# Mutations in a nanobody against a Bacillaceae nucleotidyltransferase domain

The binder, a nanobody, covers a surface formed by helices, a short stretch of strand and the C-terminal tail of its target, a nucleotidyltransferase domain-containing protein from Bacillaceae. All structures and binding outcomes here come from computation, and none is measured.

Target sequence: MAEVHHREAILSKISNILRENLGDKQVTVYLFGSWAKGNIHTSSDIDIAIDHKNLPNGFLYRIRAAFEESTIPYQIDAIDLPNVDENFRNKVFREGIQWDVCKSESPLRTKH

Starting nanobody: EVQLVESGGGLVQAGGSLRLSCVASGIDISGDQMAWYRQPPGNERDWVATIRGDIIYYADSVKGRFTVSRDNAKNTLYLQMNSLEPEDTATYYCWDMWNFIWGQGTLVTVSS

Co-folded model of the target and the binder:
Amino acid sequence: MAEVHHREAILSKISNILRENLGDKQVTVYLFGSWAKGNIHTSSDIDIAIDHKNLPNGFLYRIRAAFEESTIPYQIDAIDLPNVDENFRNKVFREGIQWDVCKSESPLRTKH
Amino acid sequence: EVQLVESGGGLVQAGGSLRLSCVASGIDISGDQMAWYRQPPGNERDWVATIRGDIIYYADSVKGRFTVSRDNAKNTLYLQMNSLEPEDTATYYCWDMWNFIWGQGTLVTVSS
């Protein structure tokens, strides 16, 4: 109910920031960790992974800075998926929720 | 009411087969990112398989023995389990990752 709408609102803000910073790039974004599994607490970090081939150096710093300047009341842990070890990357591919940041919609659908 | 209902669990001898069903009502799960998880007695939920578009990922422990499929006309996700081992004993859950909806689970017991 209110939890689903709150989750969608937060993820929509994240999606907007990602689109503003990455919308002209060939990227795939995953939500993973506790938020991907629906275990959302006020203290929970939001874990996202960004898969790409050729983003310029410093892109992750810009995205992290944009998140910090936002009204999002959670810490967002953004990782550079190509630069993590293979086992971690495969876990994100298998268990993460993939969303297309070029679209305007949240990765979550509202129940209704 | 929106829900996922698993069925098809039961007691089976090692080497046997079971087919689990996950029927959705109140939502259309066609094309959704979906997963199977299992919870062995006294343990945490373990990832089994994820279906994302045309790509299906399997845990190493079940690869080659388990097959995920779906029937969009029946709004149903399946898990075919062959060559069952006692270590496969668990409560099996389906999960709609996009909507954050878990099923209630179906118990599979594999006897020696």

Numbering runs sequentially along each chain, without an antibody scheme. In the starting model, the binder's CDR1 reaches the target's Gln98 and Arg109, while CDR2 and framework Trp47 lie against target residues Phe93 to Gln98. CDR3 covers the target's Arg7, Ala36 to Gly38, Ile97, Pro107 and Leu108. Each candidate mutates the current lead, initially the starting nanobody, and is compared with it.

## 1. Asp28 to Glu and Ile101 to Leu

Once Asp28 to Glu and Ile101 to Leu are made, the binder is predicted to grip the target more tightly. In CDR1, Asp28 only grazes the target's Arg109, whereas Glu28 forms a backbone hydrogen bond with Lys111. CDR3 position 101 has no lasting contact either way. Binder Asp32 gains a salt bridge to Lys111, and binder Tyr37 engages the target's Lys37 and Glu95. Neither mutation is isolated, and both carry forward in the new lead.

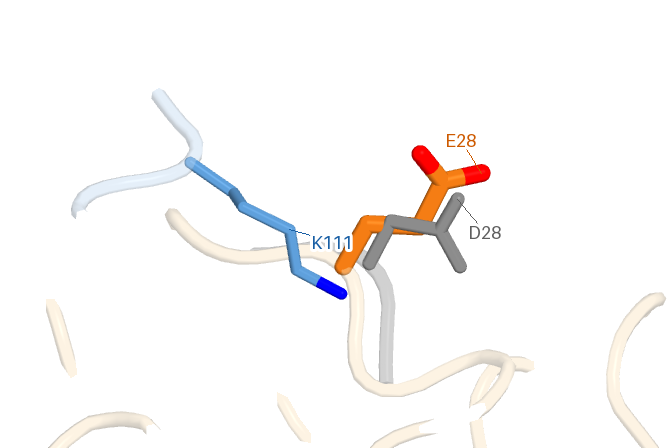
Asp28 to Glu beside target Lys111, with the old side chain gray, the new one orange and target residues blue. Here and below, any dashes link polar atoms that lie close in one sampled model; the description keeps to bonds found in a majority of the models.

## 2. Arg52 to Tyr

Arg52 to Tyr gives much weaker computed binding, with no reliable pose. Arg52, in CDR2, hydrogen-bonds to the target's Phe93 and Gly96 backbone and to Gln98. Tyrosine probably cannot replace a guanidinium group that donates to several acceptors at once.

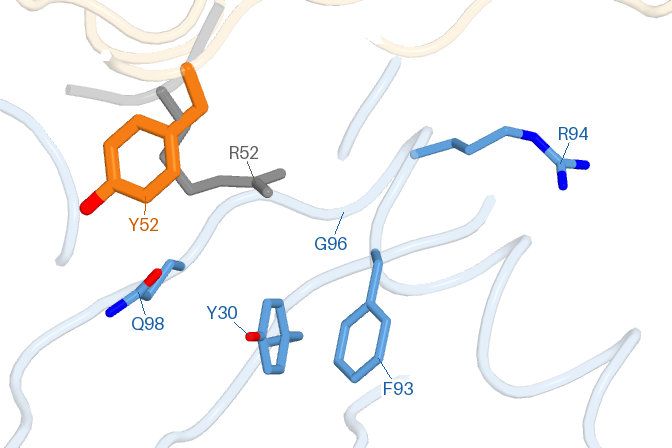
Arg52 to Tyr near target Phe93, Gly96 and Gln98.

## 3. Asp32 to Ile and Gln33 to Asn

With Asp32 to Ile and Gln33 to Asn in CDR1, predicted affinity falls sharply and the binder's placement becomes uncertain. Isoleucine cannot form Asp32's salt bridges to the target's Arg109 and Lys111. Asparagine may be too short to keep Gln33's packing and hydrogen bond to the backbone of target Gln98. Either change could be responsible.

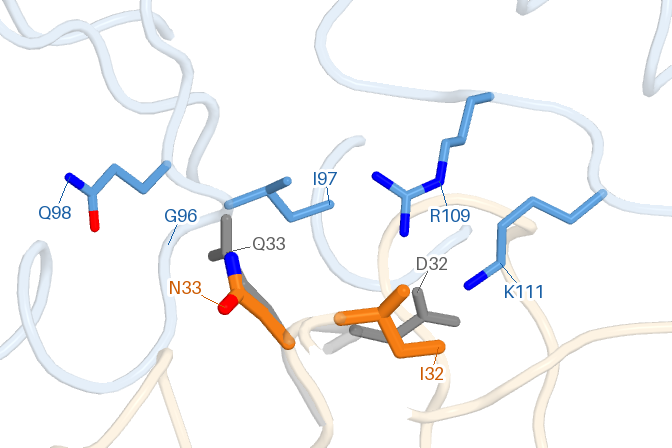
Asp32 to Ile and Gln33 to Asn, laid onto the earlier pose, near target Gln98, Arg109 and Lys111.

## 4. Asn99 to Met and Phe100 to Val

After Asn99 to Met and Phe100 to Val in CDR3, the binder is expected to hold the target more loosely. Met99 rests against the target's Arg109, which Asn99 hardly reaches. Phe100 fills a largely hydrophobic pocket lined by target Arg7, Leu31, Trp35, Ile40, Ile97 and Leu108, but Val100 retains only Arg7. An underfilled pocket is a plausible cause, although the mutations are not separated.

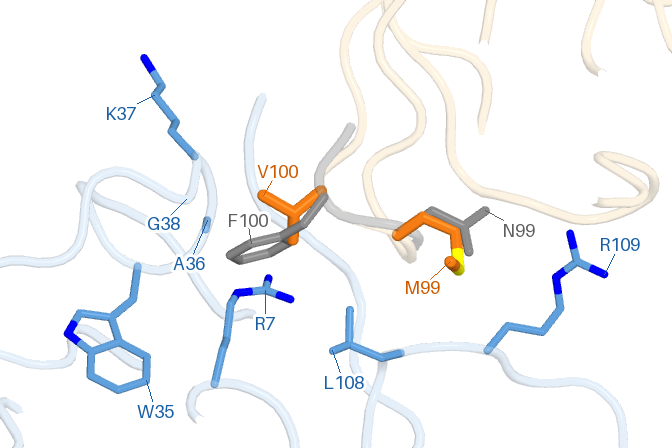
Phe100 to Val and Asn99 to Met near target Arg7, Trp35, Leu108 and Arg109.

## 5. Tyr57 to Glu

The computed result of Tyr57 to Glu is far weaker binding and no dependable pose. This CDR2 ring lies against the target's Arg94. Glutamate could in principle pair with arginine, so the result suggests that a broad packing surface matters more here than opposite charge.

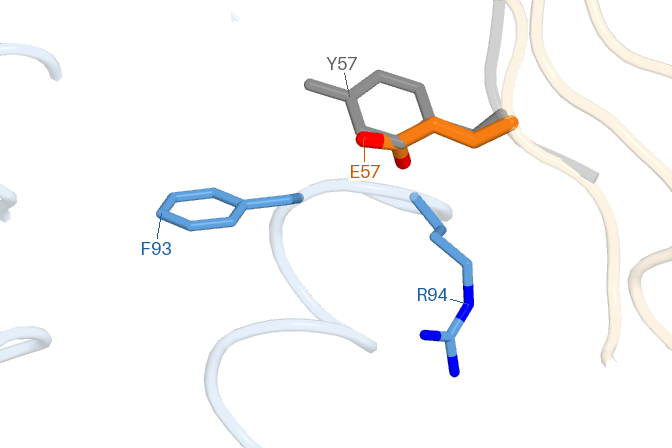
Tyr57 to Glu beside target Phe93 and Arg94.

## 6. Trp98 to Gly

Where Trp98 to Gly is made, predicted affinity climbs. The CDR3 tryptophan leans on the target's Arg109, whereas Gly98 hydrogen-bonds to that residue, backbone to backbone. Removing the bulky ring may let the main chains approach. Binder Gln33 also gains packing with target Ile97, while binder Met97 loses it with Glu95. This candidate becomes the current lead.

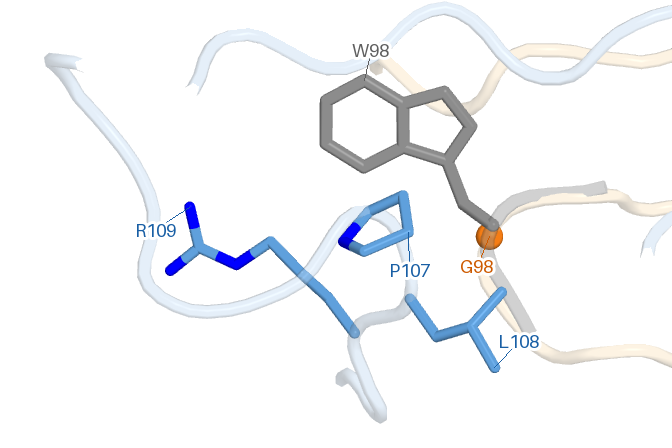
Trp98 to Gly beside target Pro107, Leu108 and Arg109.

## 7. Thr50 to Gln and Arg52 to Asp

Once Thr50 to Gln and Arg52 to Asp are made, the modelled grip is far looser and the binder adopts a different pose. Thr50's hydrogen bond to the target's Arg94 backbone gives way to one between Gln50 and target His6. Asp52 has no lasting contact, consistent with a short acid being unable to donate to backbone carbonyls. The share of each CDR2 mutation is unknown.

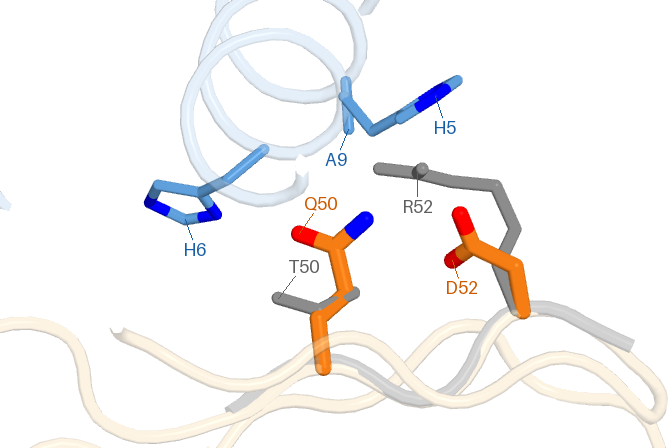
Thr50 to Gln and Arg52 to Asp, with the old binder laid onto the new pose, near target His5, His6 and Ala9.

## 8. Gly98 to Arg

For Gly98 to Arg, computed binding is much weaker. Arg98 keeps the main-chain bond to the target's Arg109, adds a salt bridge to Glu105 and hydrogen-bonds to the Ser106 and Pro107 backbone. However, it places positive charge close to Arg109, and binder Tyr37 loses the target's Lys37 and Glu95. Repulsion and added bulk may outweigh the new bonds.

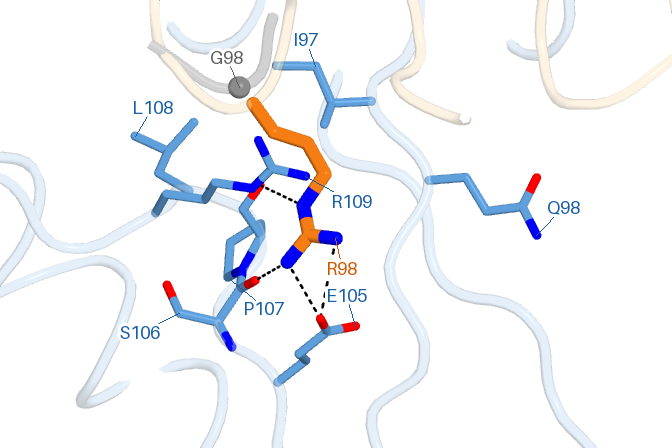
Gly98 to Arg near target Glu105, Ser106, Pro107 and Arg109.

## 9. Gly31 to Asn and Gly98 to Arg

Where Gly31 to Asn accompanies Gly98 to Arg, predicted affinity drops. CDR1 position 31 has no persistent contact before or after. Arg98 again bonds to the backbone of the target's tail while sitting near Arg109's like charge, and binder Tyr37 again disengages. The contacts do not explain why the decline is milder than with Arg98 alone.

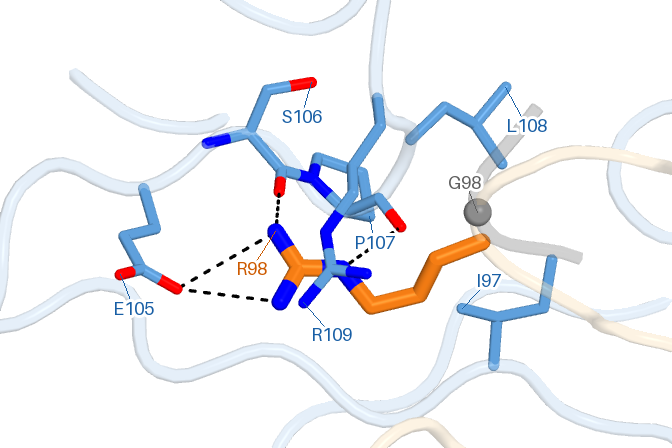
Gly98 to Arg near target Ser106, Pro107 and Arg109.

## 10. Phe100 to Ile

With Phe100 to Ile, the binder is predicted to hold the target far more loosely. Phe100 contacts the target's Arg7, Trp35, Gly38, Ile40, Ile97 and Leu108, while Ile100 reaches only Leu108. Hydrophobicity alone appears insufficient: like valine, isoleucine branches next to the backbone and probably cannot extend far enough into the pocket.

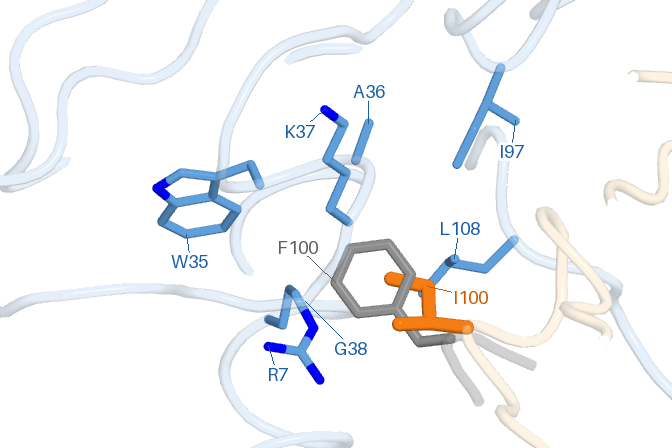
Phe100 to Ile among target Arg7, Trp35, Ile97 and Leu108.

## 11. Arg52 to His and Phe100 to Val

Arg52 to His with Phe100 to Val yields much weaker computed binding and no trustworthy pose. Histidine likely lacks the reach for the target's Phe93 and Gly96 backbone, and valine offers little to the pocket around Trp35 and Ile97. Their effects cannot be told apart.

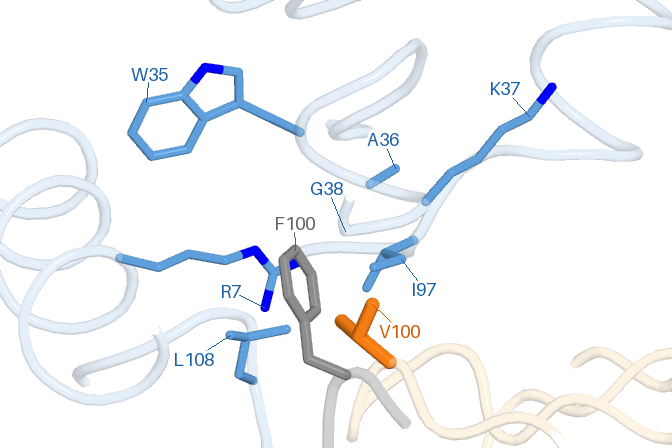
Phe100 to Val among target Arg7, Trp35, Ile97 and Leu108.

## 12. Arg52 to Glu and Phe100 to Tyr

Where Arg52 to Glu and Phe100 to Tyr are combined, predicted affinity falls steeply and no pose is well supported. Glutamate presents a negative group to the target carbonyls that arginine bonds to. Tyrosine adds a hydroxyl to the ring occupying the hydrophobic pocket, but the change at position 52 could account for the result by itself.

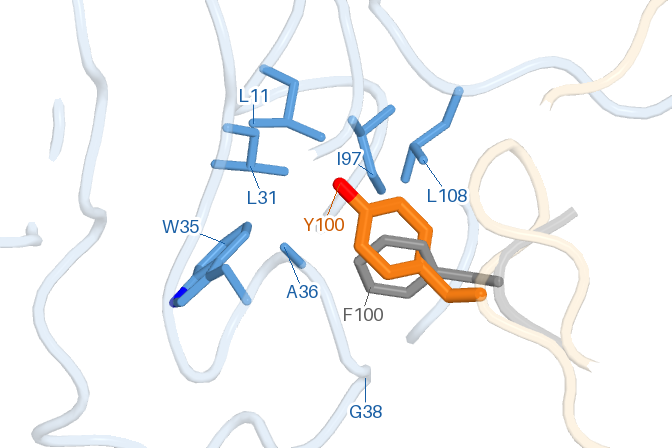
Phe100 to Tyr, laid onto the earlier pose, near target Leu11, Leu31, Trp35 and Ile97.

## 13. Ser30 to Glu and Gly98 to Arg

After Ser30 to Glu and Gly98 to Arg, the expected grip is far looser. CDR1 position 30 makes no lasting contact with either side chain. Arg98 retains the main-chain bond to the target's Arg109 but again brings like charges together, and binder Gln33 loses its packing with Ile97. The added acid evidently does not compensate.

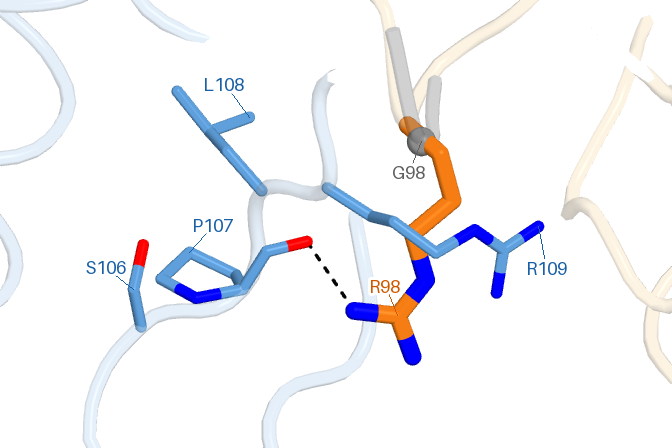
Gly98 to Arg beside target Pro107, Leu108 and Arg109.

## 14. Ile27 to Leu and Trp95 to Gln

Computed binding weakens with Ile27 to Leu and Trp95 to Gln. CDR1 position 27 stays out of steady contact. In CDR3, Gln95 preserves Trp95's hydrogen bond to the target's Ala36 backbone but not its packing against Ala36 and Lys37. Binder Gly98 also loses its bond to Arg109. Loss of the ring is the likelier cause, though it is not tested alone.

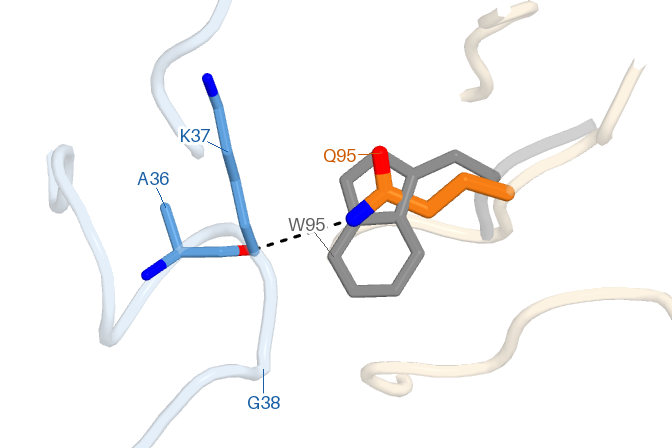
Trp95 to Gln beside target Ala36, Lys37 and Gly38.

## 15. Arg52 to Asn

Where Arg52 to Asn is made, predicted affinity declines greatly and the pose is unresolved. Asparagine can donate hydrogen bonds, but it is short and neutral. Reaching the target's Phe93 and Gly96 backbone while lying along Gln98 appears to need arginine's length and charged tip.

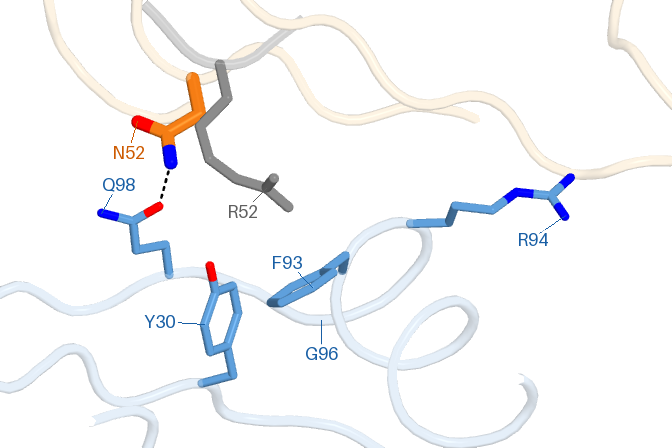
Arg52 to Asn near target Phe93, Gly96 and Gln98.

## 16. Arg52 to Glu and Met97 to Ser

Once Arg52 to Glu and Met97 to Ser are made, the binder is predicted to grip far more loosely, without a credible pose. Glutamate cannot supply arginine's hydrogen-bond donors, and serine removes the CDR3 side chain that packs against target Ile97. Since every replacement of Arg52 so far behaves similarly, this says little about Ser97.

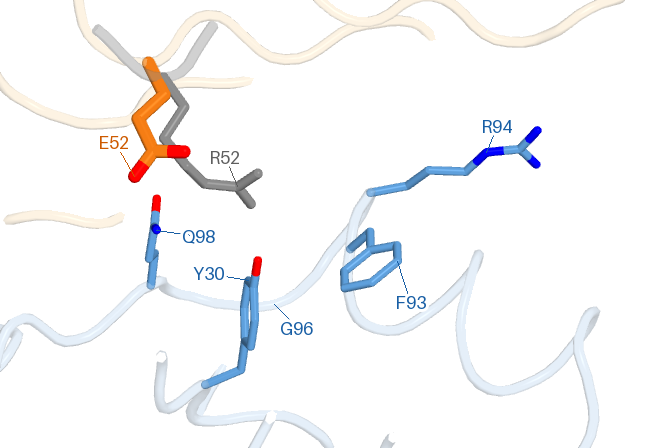
Arg52 to Glu, laid onto the earlier pose, near target Phe93, Gly96 and Gln98.

## 17. Asp32 to Tyr and Phe100 to Met

Asp32 to Tyr with Phe100 to Met gives tighter computed binding. Asp32 has no persistent contact in the current lead, whereas Tyr32 lies along the target's Arg109, Thr110 and Lys111. Met100 keeps target Arg7, Ile97 and Leu108 but gives up Trp35, Gly38 and Ile40.

The binder's Gly31 and Arg52 now reach target His112, and its Gln33 bonds to the Leu108 backbone, while the Tyr37 contacts and Gly98's bond are lost. Broader contact with the tail may explain the gain, but neither mutation is isolated. Both enter the new lead.

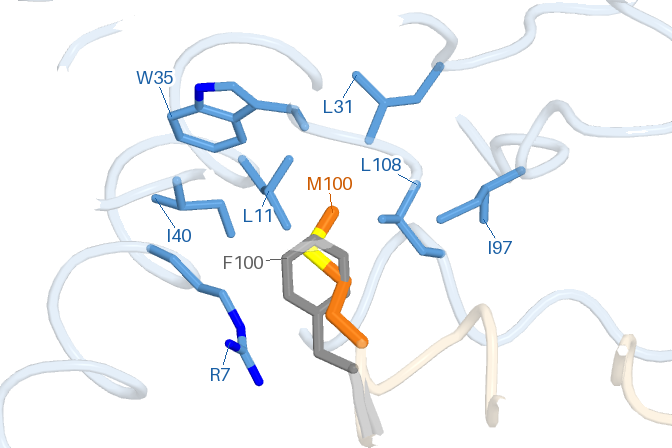
Phe100 to Met among target Arg7, Trp35, Ile97 and Leu108.

## 18. Tyr32 to Asn and Met100 to Phe

With Tyr32 to Asn and Met100 to Phe, predicted affinity slips. Phe100 regains the target's Trp35 and Gly38, but Asn32 merely brushes Thr110 where Tyr32 spans Arg109 to Lys111. The binder's Glu28, Gly31 and Gln33 also lose hydrogen bonds to the tail. This suggests, without proving, that Tyr32 helps hold the tail against CDR1.

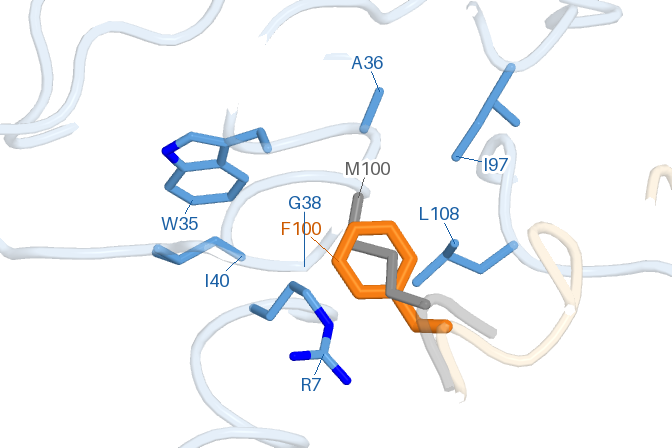
Met100 to Phe among target Arg7, Trp35, Gly38 and Leu108.

## Final design and interface requirements

Candidate 17 is the best design overall, with a confidently modelled interface and far stronger predicted binding than the starting nanobody. It carries Asp28 to Glu, Asp32 to Tyr, Trp98 to Gly, Phe100 to Met and Ile101 to Leu.

Final sequence: EVQLVESGGGLVQAGGSLRLSCVASGIEISGYQMAWYRQPPGNERDWVATIRGDIIYYADSVKGRFTVSRDNAKNTLYLQMNSLEPEDTATYYCWDMGNMLWGQGTLVTVSS

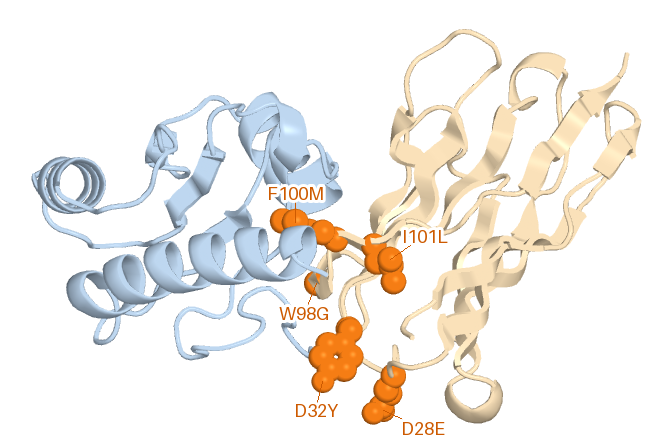
The final complex, with the target pale blue, the binder pale orange and side chains that differ from the start as orange spheres.

The predictions most consistently favor arginine at binder position 52, bonding to the target's Phe93 and Gly96 backbone, with Tyr57's ring against Arg94. At binder position 100, they favor a hydrophobic side chain with reach, phenylalanine or methionine, against target Arg7, Ile97 and Leu108. Along the target's tail, they favor glycine at binder position 98 and, more tentatively, tyrosine at 32. The binder's Gln33, Thr50, Trp95 and Met97 also support the interface, but are changed only alongside other mutations.

The predictions argue against replacing the binder's Arg52, putting glutamate at 57 or using beta-branched residues at 100. They also disfavor bulk at binder position 98, especially a positive side chain beside the target's Arg109.